# Side-chain replacements in a minibinder against L-fucose mutarotase

The starting design is an 86-residue minibinder that rests two helices and their connecting loop against its target, L-fucose mutarotase. All structures and binding effects described here are computed predictions, and none has been measured.

Target sequence: MLKGIDPLLCGELLKILDEMGHGDELLLVDRNYPAKASGKPVISLGEVSSERAMKAILSVFPLDTYVERPLGRMEIKDDPHIKTETTETQDRVLKLAAEAEGRSIHYDVIPRFEFYERAKKVYAVVSTLEATPYSCFLMKKGVIND

Starting design: GLSPAERRERFEDAVYVFEWYLEQLRSLARAGFYPRSDLERALRKARDALEEAREFASSEEELRTFEEMRRELEEILRAFEEQERQ

A model of the two together, with the target as the first chain:
Amino acid sequence: MLKGIDPLLCGELLKILDEMGHGDELLLVDRNYPAKASGKPVISLGEVSSERAMKAILSVFPLDTYVERPLGRMEIKDDPHIKTETTETQDRVLKLAAEAEGRSIHYDVIPRFEFYERAKKVYAVVSTLEATPYSCFLMKKGVIND
Amino acid sequence: GLSPAERRERFEDAVYVFEWYLEQLRSLARAGFYPRSDLERALRKARDALEEAREFASSEEELRTFEEMRRELEEILRAFEEQERQ
């Protein structure tokens, strides 16, 4: 427990977030994601929502400004004609990201089946027991300029 | 019945949907891990699009495109079968 640091940010997670370089990606996943099968380091936060985990992470983790869409989400219909539908969790996460960054943020919308290939390149996976389907997010780390 | 233009539109859409799911299948194969249900859903969707393309193919060029799609699906299925034997 540290003053000014969200108590959800354990030492292991703080170490990962600090050690990630500019442009490295972090993956936040729900309870249905096969996190251990990915072969990446996994930090488990237990019974927290994606929104709660995201709030904690974004309190210290800058999103990249060198790409148009540093925050990725799962597409939820598995249908090439329907790309704009979202869940309430995804809407709330987007709002948190925009607030934390102080600017408009738009999702990189990733077909669910492509998430697993993208996951091979992430620095680490943060797992939750979030029950809402499609609550997996990719975050590209930026730089802190003030 | 559908007009020739409407049939062509249905065919072109089926090709687009098929190619999208074929790329999803290729992505799953490259990943090498995924829930089994994701593979099964992507395969089902690719087969449905292939069947729709077969139904609406009219020209010789469209039939040739359909046959290439069928071959590509067979190839990716063999790739998954090979992965499972290893």
């Amino acid at each position: 427990m540290l003053k000014g640091i969200d108590p959800l940010l354990c030492g292991e997670l703080l170490k990962i977030l600090d050690e990630m370089g500019h442009g490295d990606e972090l993956l936040l996943v729900d309870r249905n994601y096969p996190a251990k099968a990915s072969g990446k380091p996994v930090i488990s936060l237990g019974e927290v929502s994606s929104e709660r985990a995201m709030k904690a992470i974004l309190s210290v983790f800058p999103l990249d400004t060198y790409v148009e869409r540093p925050l990725g989400r799962m597409e939820i219909k598995d249908d090439p004609h329907i790309k704009t539908e979202t869940t309430e969790t995804q809407d709330r996460v987007l709002k948190l990201a925009a607030e934390a960054e102080g600017r408009s943020i738009h999702y990189d919308v990733i077909p669910r089946f492509e998430f697993y290939e993208r996951a091979k390149k992430v620095y680490a996976v943060v797992s939750t027991l979030e029950a809402t389907p499609y609550s997996c997010f990719l975050m590209k780390k930026g730089v802190i300029n003030d | 019945g559908l007009s020739p233009a409407e049939r062509r539109e249905r065919f072109e859409d089926a090709v687009y949907v098929f190619e999208w799911y074929l790329e999803q299948l290729r992505s799953l194969a490259r990943a090498g891990f995924y829930p089994r249900s994701d593979l099964e859903r992507a395969l089902r969707k690719a087969r449905d699009a292939l069947e729709e393309a077969r139904e609406f193919a009219s020209s010789e060029e469209e039939l040739r495109t359909f046959e290439e799609m069928r071959r590509e699906l067979e190839e990716i299925l063999r790739a998954f079968e090979e992965q499972e034997r290893q």

The binder's first helix runs from a target loop containing D78, P80 and H81 to a target helix carrying F113, E114, Y116 and E117. The binder's connecting loop covers target Y116 and nearby P34, A37 and S38, and its second helix returns past target R112 and F113.

Round 1. S27N replaces a first-helix serine that lies against target E114. The variant ranks far below the starting design. It has no reliable placement on the target, so the cause is uncertain, but asparagine may need more room than this position offers.

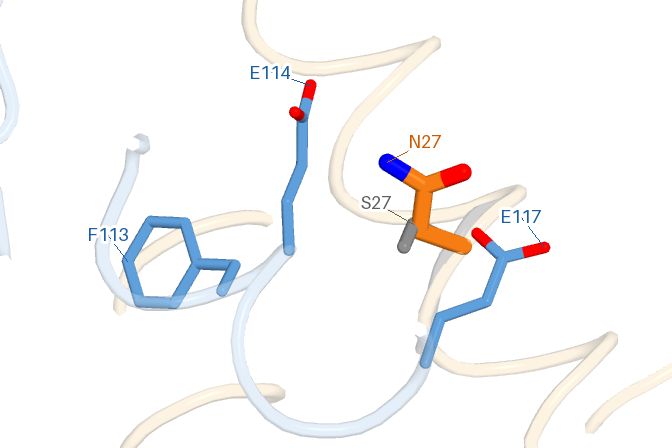
S27N is overlaid on the earlier pose near target F113, E114 and E117, with the old side chain gray, the new one orange and target residues blue. Each close-up shows one of several predicted models, with close polar atoms joined by dashes; the discussion ignores those that don't recur across predictions.

Round 2. Binder Y21, in the first helix, touches target P80 and hydrogen bonds to the backbone of target D78. With Y21H, predicted affinity is about unchanged, and the starting design stays. Histidine makes no consistent target contact, so the contacts do not explain why it is tolerated.

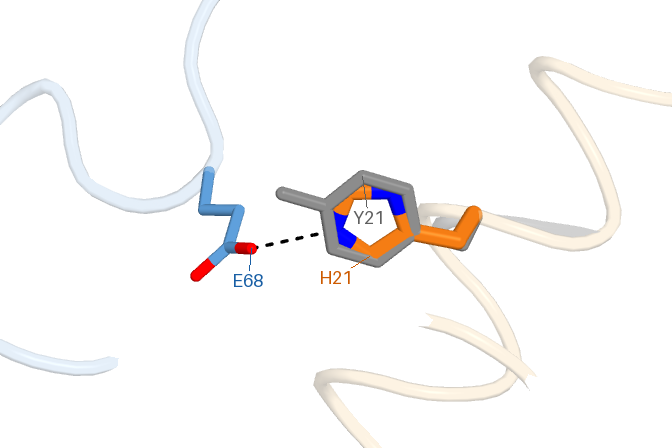
Y21H appears with target E68, the old binder superimposed on the new pose.

Round 3. V17F puts an aromatic ring where a first-helix valine meets target H81. This design ranks lower, and how it sits is uncertain. A wholly nonpolar ring may be a poor match for this largely polar target loop.

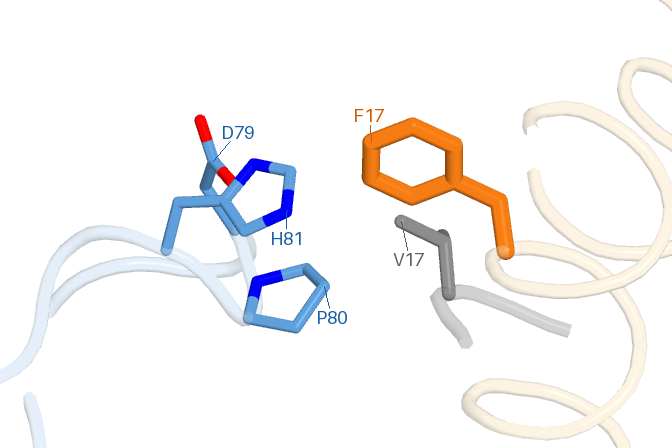
V17F is shown beside target D79, P80 and H81.

Round 4. S27K exchanges the binder serine next to target E114 for a long, positively charged lysine. Predicted affinity is much lower, and no dependable pose emerges. Although the nearby target glutamates offer opposite charge, lysine fares like asparagine, suggesting that small size matters more here.

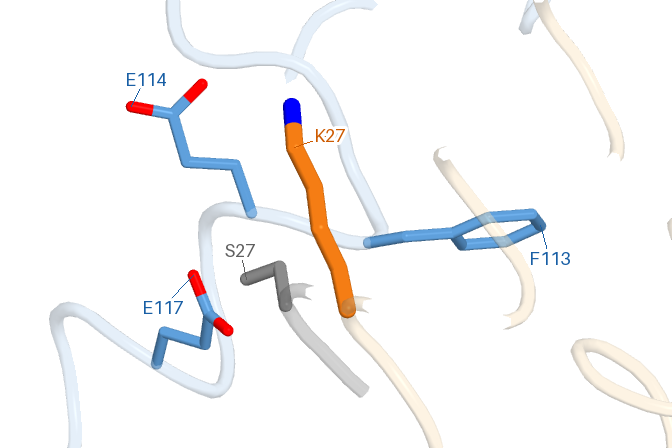
S27K is shown with target F113, E114 and E117.

Round 5. Binder D13, early in the first helix, hydrogen bonds to target H81. The replacement D13T scores below the starting design. Its placement is unresolved, but threonine plausibly cannot reproduce a bond that helps this design hold the target loop.

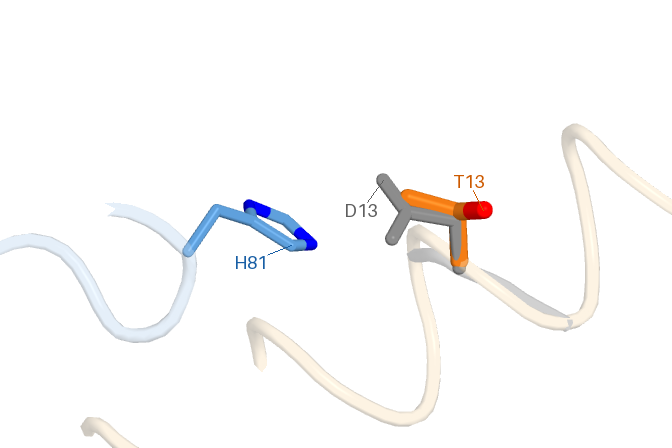
D13T is laid onto the earlier pose beside target H81.

Round 6. F33S changes the binder's loop phenylalanine, which nestles among target P34, A37, S38 and Y116. The modelled interface deteriorates sharply, leaving no trustworthy arrangement of the two proteins. Serine is probably too small and polar to cover the patch that the ring spans.

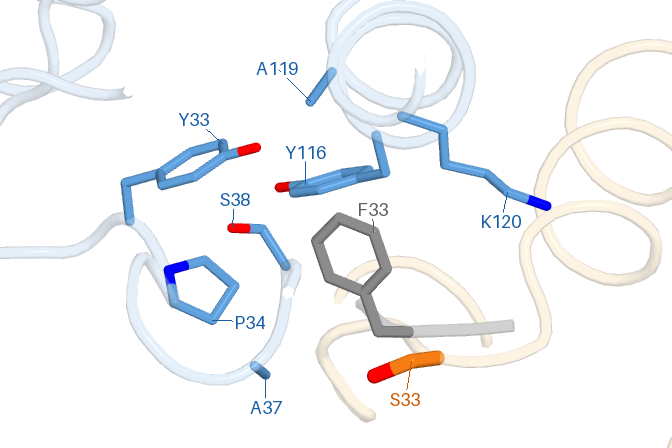
F33S is overlaid on the earlier pose, with target residues including P34, A37, S38 and Y116.

Round 7. V17Y replaces the binder valine touching target H81 with tyrosine. The variant ranks far higher and becomes the best design so far. Y17 lies against target D79, P80 and H81 and hydrogen bonds to D79 and H81. Meanwhile, binder D13 loses its bond to target H81, and binder Y21 its contact with target P80. Since phenylalanine ranks lower at this position, the likely advantage is tyrosine's hydroxyl, which lets the ring engage the loop's polar groups.

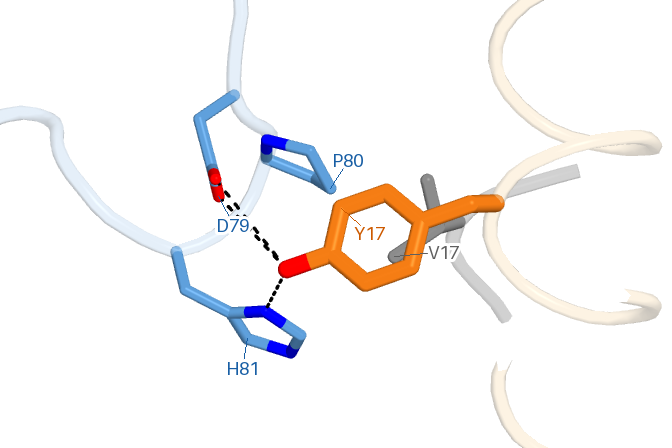
V17Y is shown with target D79, P80 and H81.

Round 8. With Y17 carried forward, A31Q lengthens a residue at the end of the first helix that sits against target Y116 and E117. It scores far below the best design so far and cannot be placed with confidence. Alanine's methyl group probably fits a space too tight for glutamine.

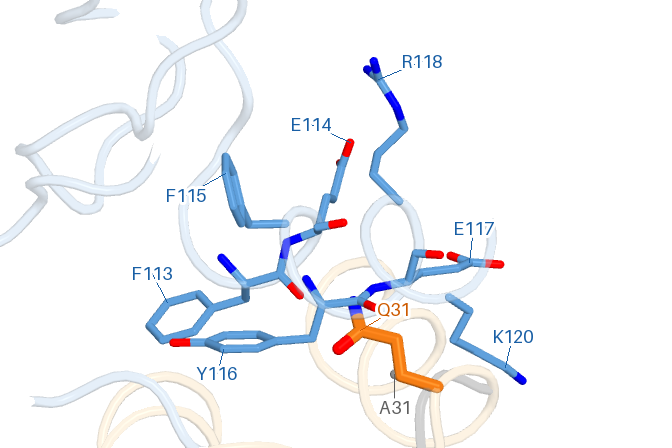
A31Q is superimposed on the earlier pose along the target helix bearing Y116 and E117.

Round 9. Binder Y16, in the first helix, leans on target P80 and H81. Y16L swaps it for leucine, and predicted affinity is lower. Leucine keeps only the P80 contact, which suggests that reaching the target histidine is part of this position's contribution.

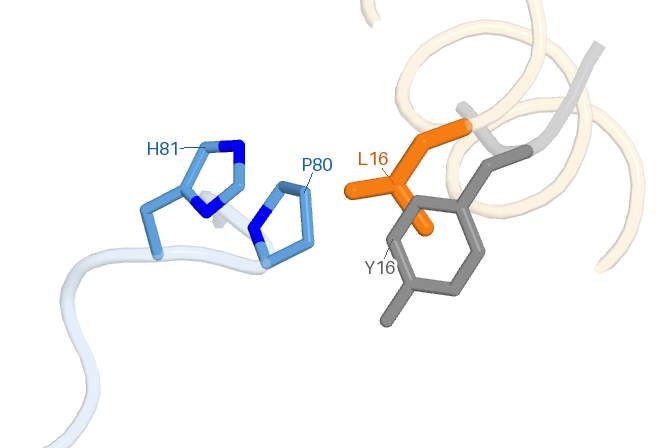
Y16L appears next to target P80 and H81.

Round 10. Q24H alters a first-helix glutamine that now touches target F113 and E114 and hydrogen bonds to E114. The design ranks much lower, with no convincing pose. A rigid imidazole ring may be harder to accommodate here than a flexible glutamine.

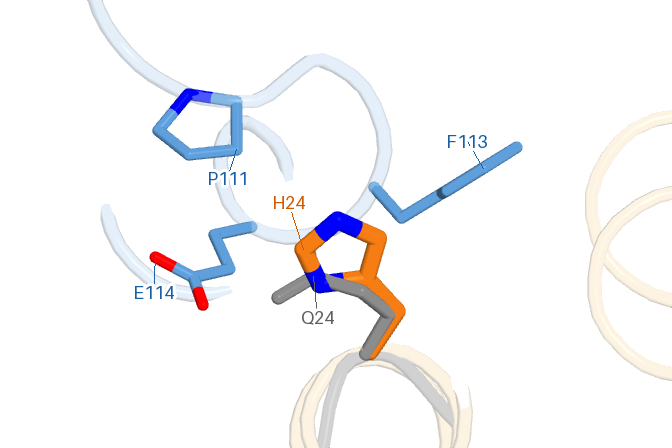
Q24H is shown near target P111, F113 and E114.

Round 11. Q24G removes the same binder side chain, along with its hydrogen bond to target E114. The modelled interface improves, and G24 joins Y17 in the best design so far. Glycine only grazes target F113 and E114, while binder Y21 gains a contact with F113. Glycine usually destabilizes a helix, but here the freed space may let neighbouring residues settle more comfortably onto the target.

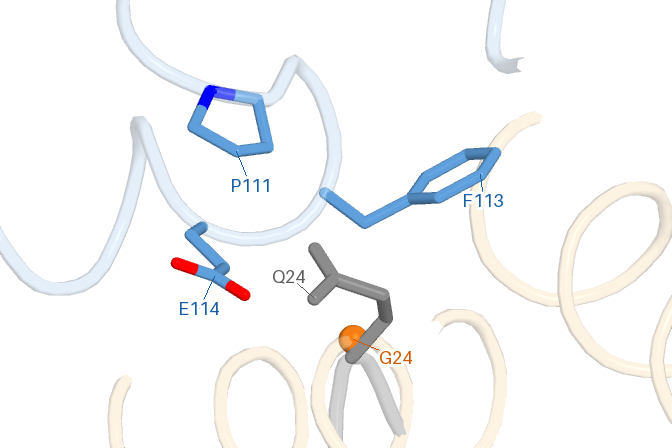
Q24G is shown near target P111, F113 and E114.

Round 12. W20L shrinks a first-helix tryptophan that spreads across target D78, D79, P80 and P111. This variant ranks lower. Leucine reaches only P80; binder Y16 also slips off target P80, and binder Y17 no longer rests against P80 or H81. New hydrogen bonds, from binder Y16 to target H81 and binder R41 to target Y134, apparently do not compensate. The broad indole ring seems to help seat its aromatic neighbours.

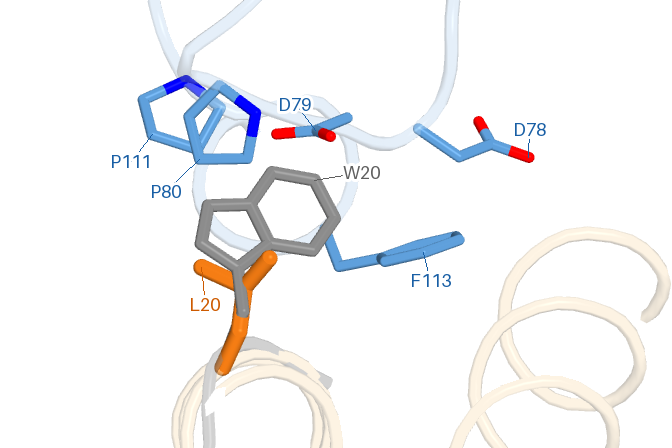
W20L appears among target D78, D79, P80, P111 and F113.

Round 13. Binder D38, in the second helix, forms a salt bridge with target R112, touches target F113 and Y116, and hydrogen bonds to Y116. With D38P, predicted affinity is far lower, and the binder's position is uncertain. Proline cannot supply those polar interactions and also constrains the backbone; either effect could contribute.

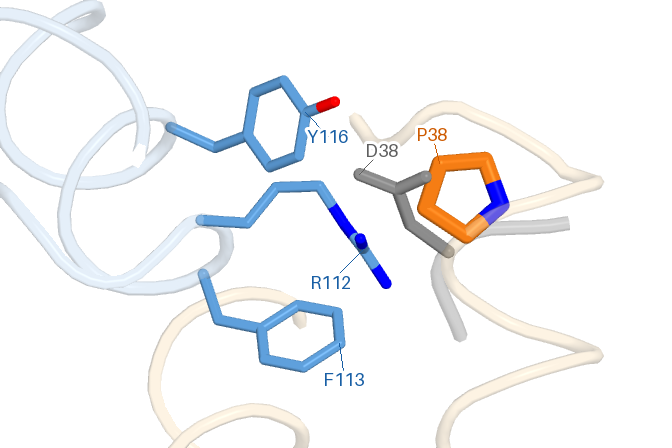
D38P is shown with target R112, F113 and Y116.

Round 14. L28S puts serine in place of a first-helix leucine lying against target F113 and Y116. It scores far below the best design so far. No reliable pose is available, but losing hydrophobic cover over those aromatic rings is a reasonable explanation.

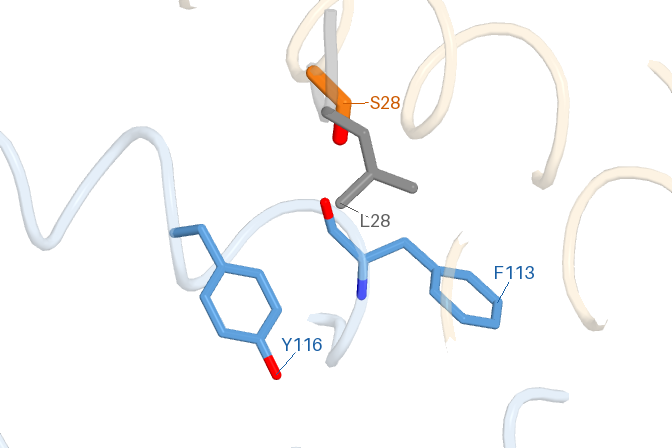
L28S is laid onto the earlier pose beside target F113 and Y116.

Round 15. K45L replaces a second-helix lysine that has no persistent contact with the target. The variant ranks higher, so L45 is carried forward with Y17 and G24. Leucine settles against target F113, while binder Y21 gives up its contact there. A nonpolar side chain probably suits the phenyl ring better than a charged one.

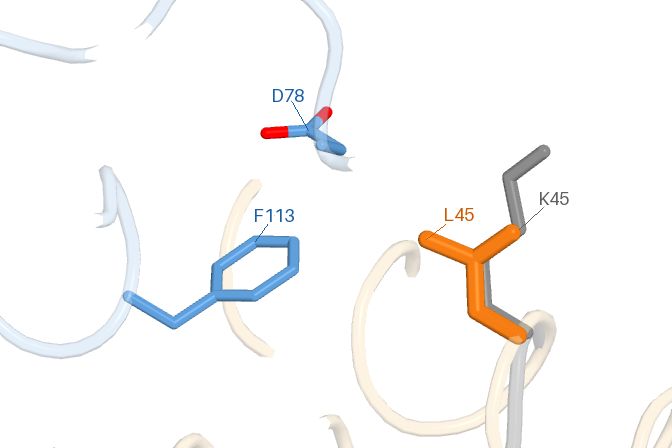
K45L appears with target D78 and F113.

Round 16. G24R introduces arginine where the binder's glycine just brushes target F113 and E114. The modelled interface deteriorates greatly, and no clear pose remains. Taken with glutamine and histidine, this suggests that crowding outweighs any attraction to the target glutamate.

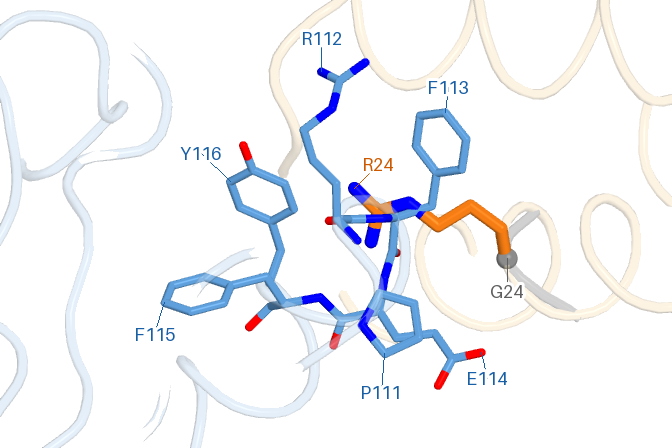
G24R is overlaid on the earlier pose alongside target residues P111 through Y116.

Round 17. Y16E exchanges the binder tyrosine resting on target P80 and H81 for glutamate. The two designs rank about level, and Y16 is retained. Glutamate hydrogen bonds to target H81, the residue that leucine misses, so engaging this histidine may matter more than having a ring.

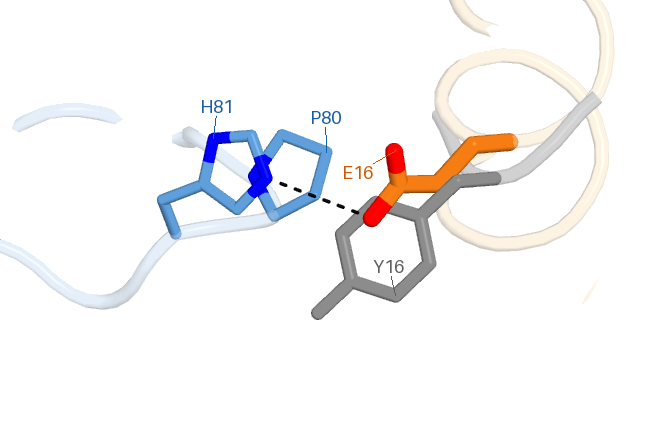
Y16E is shown beside target P80 and H81.

The best design overall carries V17Y, Q24G and K45L. It ranks far above the starting design, and its interface is predicted with confidence.

Final design: GLSPAERRERFEDAVYYFEWYLEGLRSLARAGFYPRSDLERALRLARDALEEAREFASSEEELRTFEEMRRELEEILRAFEEQERQ

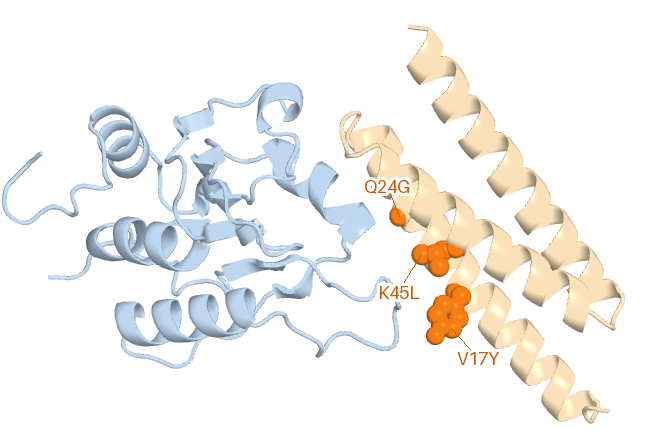
The final complex has the target in pale blue and the binder in pale orange, with orange spheres marking side chains that differ from the start.

The predictions favor a binder that covers target F113 and Y116 with nonpolar side chains. Binder L28, A42 and L45 gather around F113, while binder F33, Y34 and P35 meet Y116, with F33 also spanning the patch around target P34. Charged residues border this core: binder D38 pairs with target R112, and binder R30 with target E117. Serine at binder position 28 or 33 and proline at 38 are strongly disfavored.

At the target's D78 to H81 loop, the predictions favor a broad tryptophan at binder position 20 and, at 17, a tyrosine that can both pack and hydrogen bond. Leucine at 20 and phenylalanine at 17 are poorer fits. Binder position 16 accepts tyrosine or glutamate, both of which reach target H81, and position 21 tolerates histidine.

Where the binder's first helix passes the target helix, predicted affinity is highest with small residues: glycine at 24, serine at 27 and alanine at 31. The predictions argue against extra bulk at these positions, even when its charge complements the target.